# Fitting a minibinder to a KfrB domain

This site on a KfrB domain-containing protein from Pseudomonadota poses a problem of mixed chemistry: nonpolar side chains on its strands lie beside charged and polar ones. A binder has to cover the former without stranding the latter away from water.

Target sequence: MDTKKPPALLKPEGSFKVSVMNHSRQVDQMIRGEWMTLKVLPEAGLPKGIYQLSEAVKPDRTAKLREYDGPVVHADSRNVYQLEGKGIVQHDRAVFRGVEPTVGRRYVIAYALGVGEVKGQREAAPTKQHNAHKTRGTSLD

Starting binder, 66 residues: GVRLKEVRLLDGGVVMQRYRDLETGKTYRFYFASRRIAENYVRKLRAMSPEEARRIVLDAYRFLQQ

Here is the predicted structure of the unmutated complex.
Amino acid sequence: MDTKKPPALLKPEGSFKVSVMNHSRQVDQMIRGEWMTLKVLPEAGLPKGIYQLSEAVKPDRTAKLREYDGPVVHADSRNVYQLEGKGIVQHDRAVFRGVEPTVGRRYVIAYALGVGEVKGQREAAPTKQHNAHKTRGTSLD
Amino acid sequence: GVRLKEVRLLDGGVVMQRYRDLETGKTYRFYFASRRIAENYVRKLRAMSPEEARRIVLDAYRFLQQ
Repeated sequence: MDTKKPPALLKPEGSFKVSVMNHSRQVDQMIRGEWMTLKVLPEAGLPKGIYQLSEAVKPDRTAKLREYDGPVVHADSRNVYQLEGKGIVQHDRAVFRGVEPTVGRRYVIAYALGVGEVKGQREAAPTKQHNAHKTRGTSLD
Repeated sequence: GVRLKEVRLLDGGVVMQRYRDLETGKTYRFYFASRRIAENYVRKLRAMSPEEARRIVLDAYRFLQQ
């Protein structure tokens, strides 16, 4: 109680975040008002930042065509979380048709008449563009 | 609920904890970076209801499977 008075405890119990900083990617779960680190992973070339996965939105399936373009920030057995613009989109893992999503890789995921599929992918260049000279986010914490 | 069935110290200070889901009998393993983190995790689980602890563990397991 003495350490932080702000209601950072407002995040839902059991919710997850992924933090990319200091050359690593940290997976945390909110438990009883504390972020408990469950795993530390390679940063995978993702932009430095905190990705609040509890705030991810579902893809828009009502449009005739909607595309989402951006890197995958996390994947689990049921979901793939993609950074798209300044938000996070939660895709059903089935959109990948059994292909394993790669965290850090950029994907174009399209929904045509509500049916999603991966249309393409681009190398994120994670070792050359974002942290090749320890210039981006890696020196800031 | 869930029950902690095994704790194992591994190389590099890693601590494995294995939980049994008392409703399904399935087991789930977590690999924590330190004993302190692992001990704090189970302590928090023991302070909550059996139903909440089970949900927390199952959600964490699913979330970590890539």

All structures and changes in binding here are predicted, and none is measured. Each candidate makes one change to the binder and is compared with the reference, the best design so far.

## The binder's tail and helices

The binder's last residue, Gln66, brushes target Arg25, Ala75, Arg93, Glu100 and Val103. Is serine in its place good or bad for predicted binding?

Result: Neither. Ser66 also makes only glancing contacts, so this side chain probably contributes little.

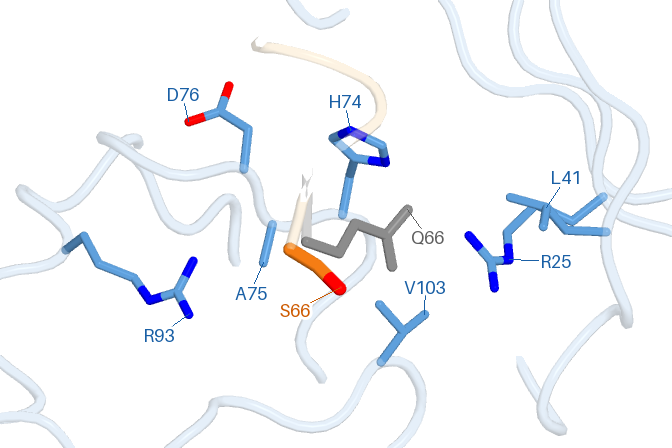
Serine in place of Gln66 near target Ala75, Asp76 and Arg93, with the old side chain gray, the new one orange and target residues blue. In every panel, a dashed line is a polar contact in that particular model; the text follows the consensus of the predictions, so the two can differ.

Ala60, in the second helix, lightly touches target Phe16, Gln29 and Leu38. With leucine in its place, is predicted binding up, down or flat?

Result: Far down. No reliable binding arrangement emerges, suggesting too little room for leucine.

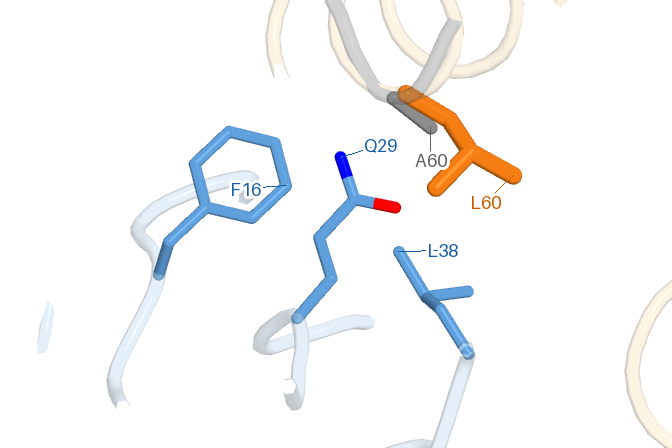
Leucine in place of Ala60, laid onto the earlier pose beside target Phe16, Gln29 and Leu38.

Tyr41, in the first helix, rests against target Ile31 and Leu38. Claim: phenylalanine in its place improves predicted binding. Agree or disagree?

Result: Disagree; it is worse, and the placement becomes uncertain. Only a hydroxyl is removed, so that group may have a polar role.

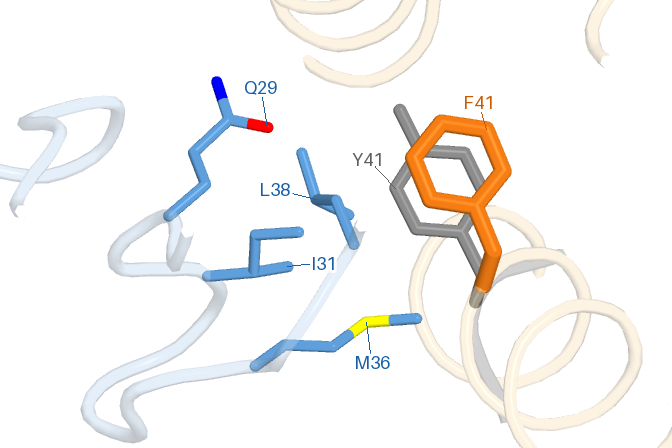
Phenylalanine in place of Tyr41, with target Gln29, Ile31, Met36 and Leu38.

Phe63, in the second helix, nestles among target Phe16, Val27, Leu53, His74 and Tyr81, with a backbone hydrogen bond to His74. Is arginine in its place good or bad for predicted binding?

Result: Bad. The complex is no longer modelled with confidence, plausibly because burying a charge in this largely nonpolar pocket is costly.

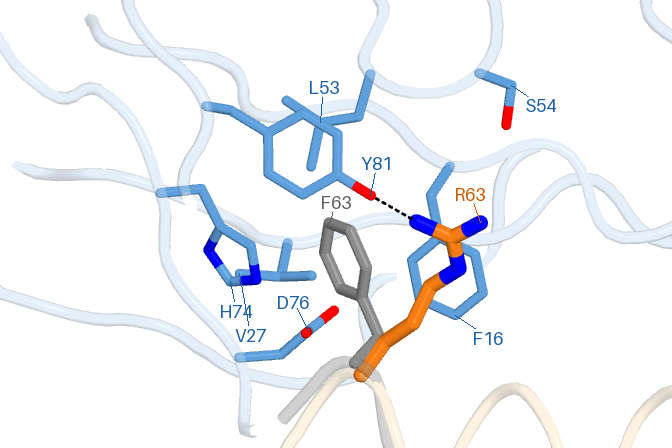
Arginine in place of Phe63, with target Phe16, Leu53, His74 and Tyr81.

With tryptophan in place of Phe63, in that same pocket, is predicted binding up, down or flat?

Result: Sharply down, with no dependable pose. The double ring is probably too bulky.

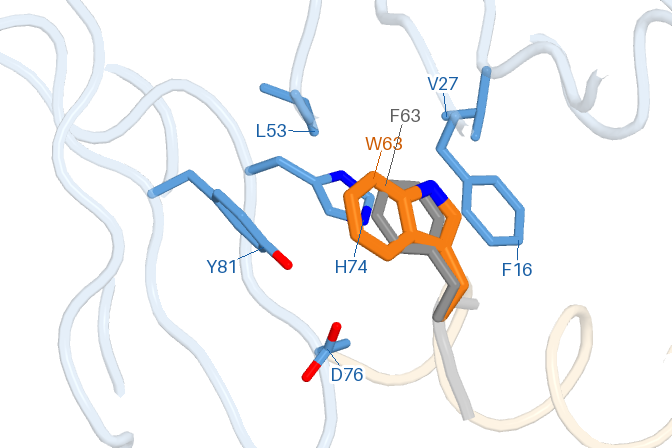
Tryptophan in place of Phe63, with target Phe16, Val27, His74 and Tyr81.

Ala47, in the first helix, makes a backbone hydrogen bond to target Arg32. Claim: valine in its place improves predicted binding. Agree or disagree?

Result: Disagree; it is about equal. The binder sits differently and Val47 has no consistent target contact, so the tie says little about local fit.

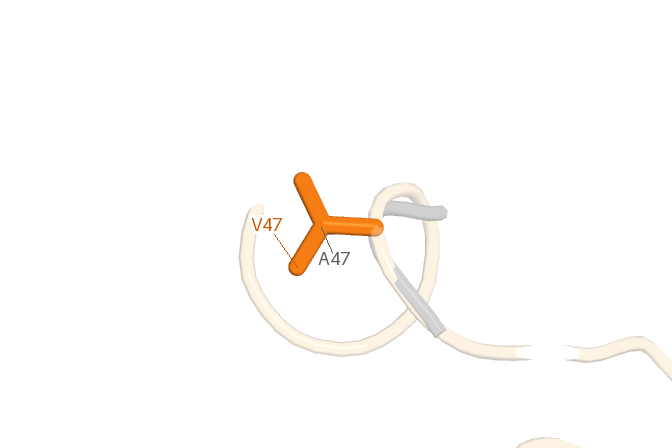
Valine in place of Ala47, with the old binder laid onto the new pose and no target residue close enough to draw.

## Around target residues Ile31 to Lys39

Tyr31, on the binder's third strand, grazes target Leu38. Is leucine in its place good or bad for predicted binding?

Result: Bad, and the pose is uncertain. So slight a contact does not explain this; tyrosine may support the binder's own fold.

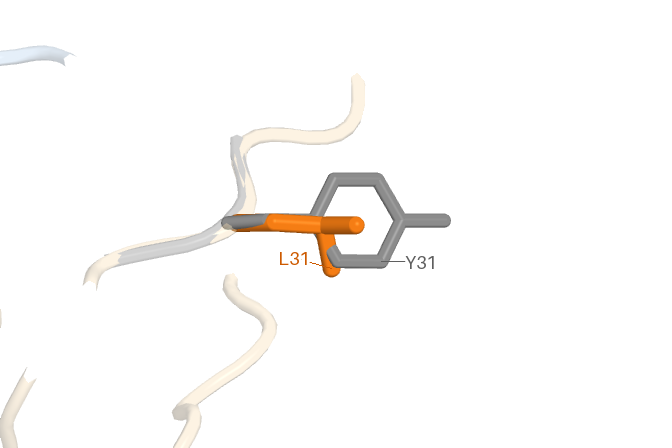
Leucine in place of Tyr31, laid onto the earlier pose, with no target residue close enough to draw.

Ile37, in the first helix, skims target Met36 and Thr37. With leucine in its place, is predicted binding up, down or flat?

Result: Flat. Leu37 settles against target Thr37 and binder Lys44 meets target Arg32, without evident benefit. The starting design remains the reference.

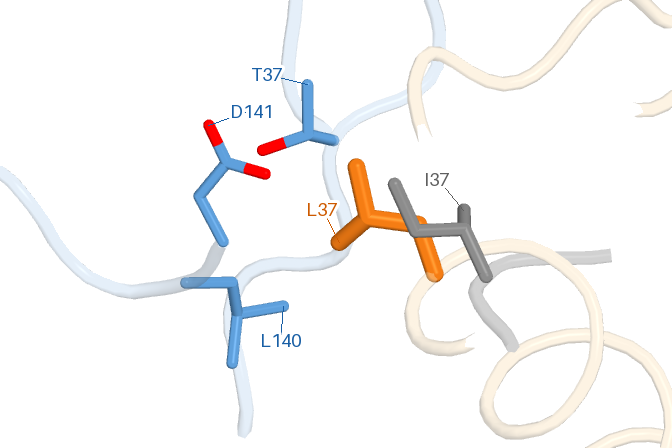
Leucine in place of Ile37, with target Thr37, Leu140 and Asp141.

Met48, in the loop between the helices, leans on target Arg32. Claim: leucine in its place improves predicted binding. Agree or disagree?

Result: Agree, and this candidate becomes the reference. Leu48 contacts target Ile31 as well as Arg32, and binder Ile37 now rests on target Thr37. The branched side chain likely covers this nonpolar patch better.

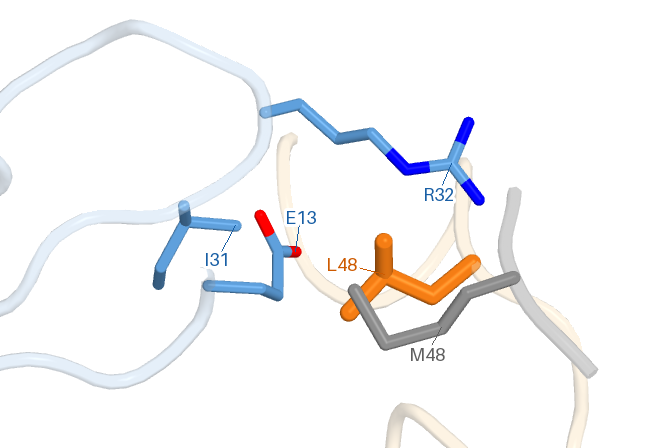
Leucine in place of Met48, with target Glu13, Ile31 and Arg32.

Binder Tyr31 now brushes target Leu38 and Lys39. Is proline in its place good or bad for predicted binding?

Result: Bad. Pro31 only grazes target Leu38, although binder Ala47 gains a backbone hydrogen bond to target Arg32 and binder Ile56 meets target Glu13. As with leucine, losing the ring may weaken the fold, and proline also suits strands poorly.

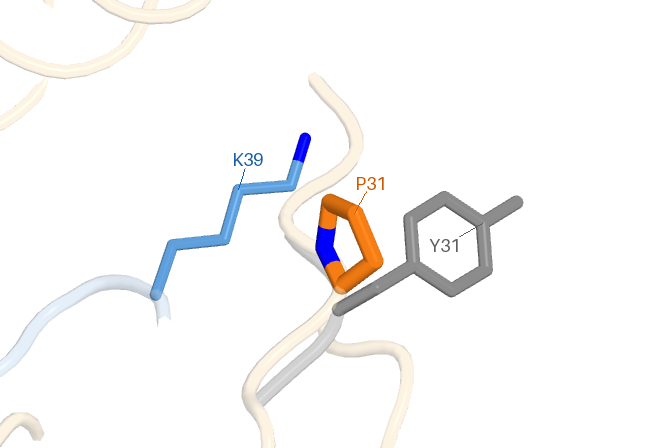
Proline in place of Tyr31, near target Lys39.

Phe32, on the same strand, lies against target Leu38. With valine in its place, is predicted binding up, down or flat?

Result: Down. Val32 scarcely reaches Leu38, and a new contact between binder Ile56 and target Glu13 apparently cannot compensate.

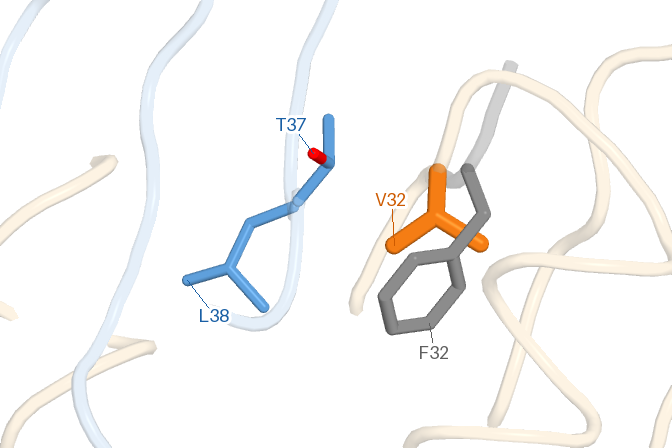
Valine in place of Phe32, with target Thr37 and Leu38.

Binder Ile37 now sits against target Thr37. Claim: methionine in its place improves predicted binding. Agree or disagree?

Result: Agree; this is the new reference, carrying Leu48 and Met37. Met37 keeps the Thr37 contact. Binder Ala47 gains the backbone hydrogen bond to target Arg32 and binder Ile56 meets target Glu13, while binder Glu52 loses its salt bridge to Arg32. An unbranched, flexible chain may fit more easily than isoleucine or leucine, though the contacts do not settle the cause.

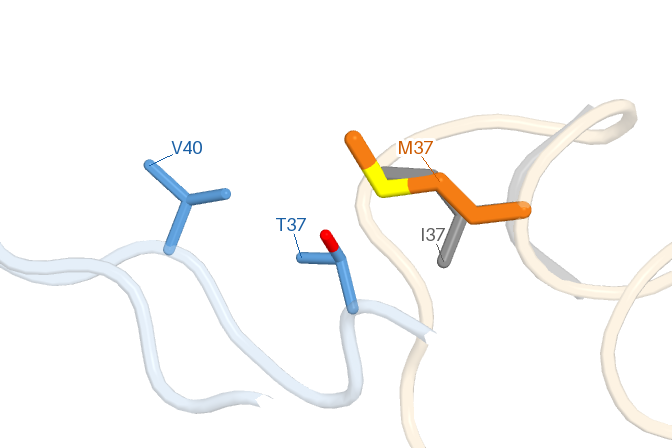
Methionine in place of Ile37, with target Thr37 and Val40.

## The target's Phe16 pocket and Leu38

Binder Phe63 still occupies the pocket lined by target Phe16, Val27, Leu53, His74 and Tyr81. Is tyrosine in its place good or bad for predicted binding?

Result: Very bad, with no trustworthy pose. The added hydroxyl probably finds neither room nor a hydrogen-bond partner.

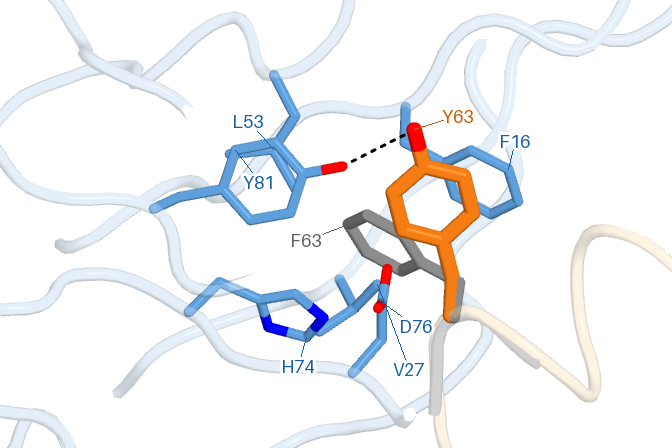
Tyrosine in place of Phe63, with target Phe16, Leu53, His74 and Tyr81.

Binder Phe32 still covers target Leu38. With isoleucine in its place, is predicted binding up, down or flat?

Result: Far down. Ile32 hardly meets Leu38, and binder Ala47 loses its hydrogen bond to target Arg32. Like valine, isoleucine seems to lack the ring's reach; why it fares so poorly is unclear.

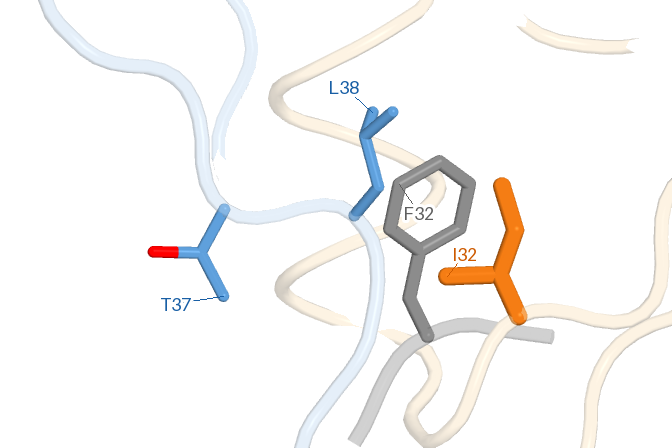
Isoleucine in place of Phe32, with target Thr37 and Leu38.

Leu64, in the second helix, contacts target Val27, Leu38 and Lys39. Claim: isoleucine in its place improves predicted binding. Agree or disagree?

Result: Disagree; it is worse. Ile64 keeps only Leu38. Binder Ala60 closes on target Leu38, but binder Asp59 leaves target Phe16 and binder Gln65 loses its backbone hydrogen bond with target Ser77. Branching nearer the backbone may unsettle this end of the helix.

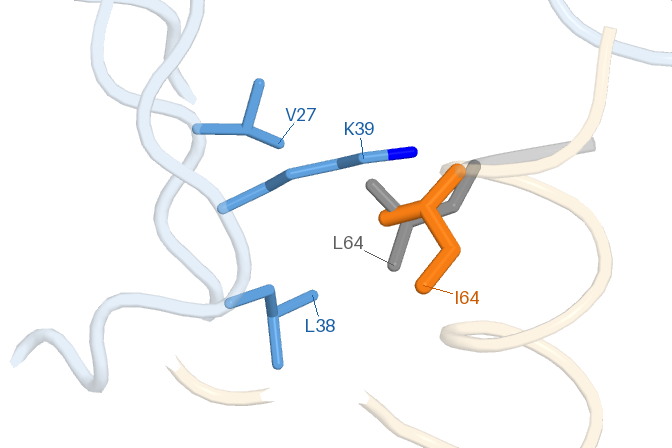
Isoleucine in place of Leu64, with target Val27, Leu38 and Lys39.

Is leucine in place of Phe63, in the pocket around target Phe16 and His74, good or bad for predicted binding?

Result: Very good, and the candidate becomes the reference. Leu63 gives up target Val27 but keeps Phe16, Leu53, His74 and Tyr81, along with the backbone hydrogen bond. Binder Ala33 and Met37 now reach target Val40. A smaller nonpolar side chain may let the binder seat more closely, consistent with the losses from arginine, tryptophan and tyrosine.

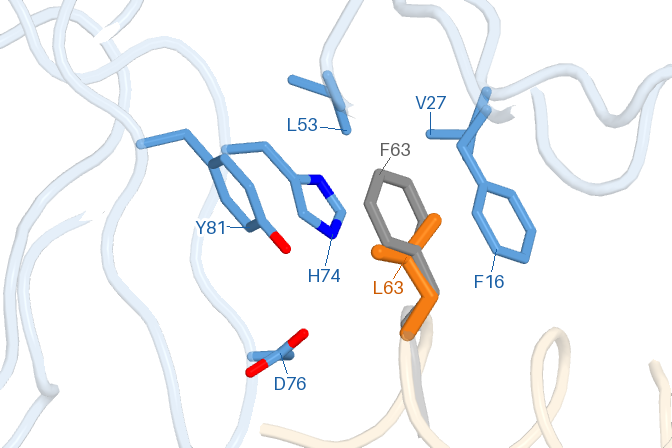
Leucine in place of Phe63, with target Phe16, Leu53, His74 and Tyr81.

Binder Ala60 now presses against target Phe16 and Leu38. With glutamate in its place, is predicted binding up, down or flat?

Result: Far down. The binder adopts another pose, where Glu60 contacts target Met21, hydrogen-bonds to Asn22 and forms a salt bridge with Lys48. The original space probably cannot hold a larger side chain, whether leucine or charged glutamate.

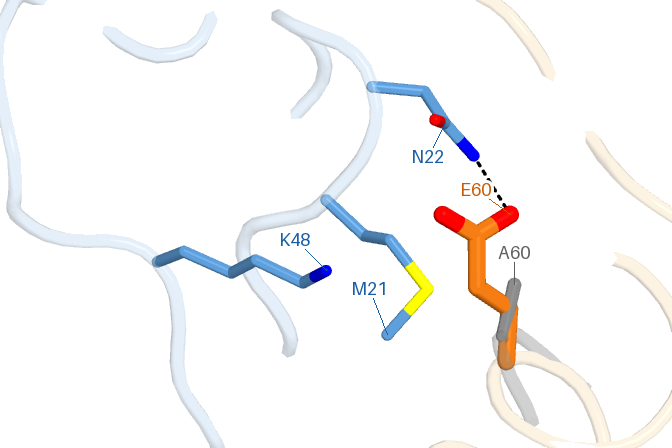
Glutamate in place of Ala60, with the old binder laid onto the new pose beside target Met21, Asn22 and Lys48.

## What this target wants

The best design carries Met37, Leu48 and Leu63. It is predicted to bind far better than the start, and its interface is modelled with confidence.

Final binder: GVRLKEVRLLDGGVVMQRYRDLETGKTYRFYFASRRMAENYVRKLRALSPEEARRIVLDAYRLLQQ

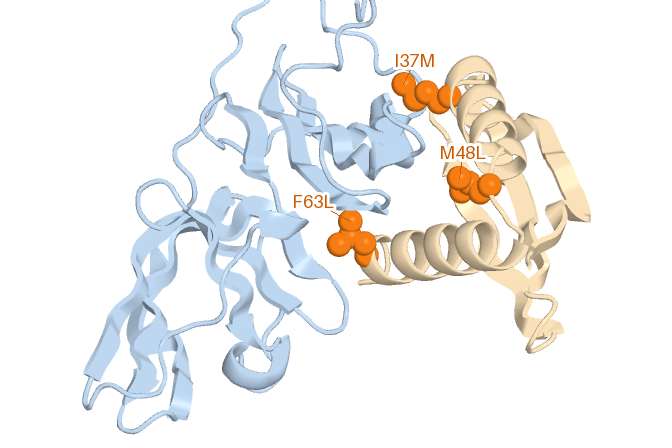
The final complex, with the target pale blue, the binder pale orange and side chains that differ from the start as orange spheres.

The predictions favor nonpolar side chains of well-matched size and shape. On the binder's second helix, that means leucine at 63 for the target's Phe16 pocket, small alanine at 60, and leucine at 64 against target Val27 and Leu38. Elsewhere they favor leucine at 48 over target Ile31 and Arg32, methionine at 37 against target Thr37 and Val40, and aromatic rings at binder positions 31 and 32.

Polar contacts complete the modelled interface. Binder Tyr41 hydrogen-bonds to target Gln29, which may explain why phenylalanine falls short. Binder Lys44 forms a salt bridge with target Glu34, though no candidate tests it.

The predictions disfavor bulk or charge at binder positions 60 and 63, a hydroxyl-bearing ring at 63, and branching next to the backbone at 32 and 64.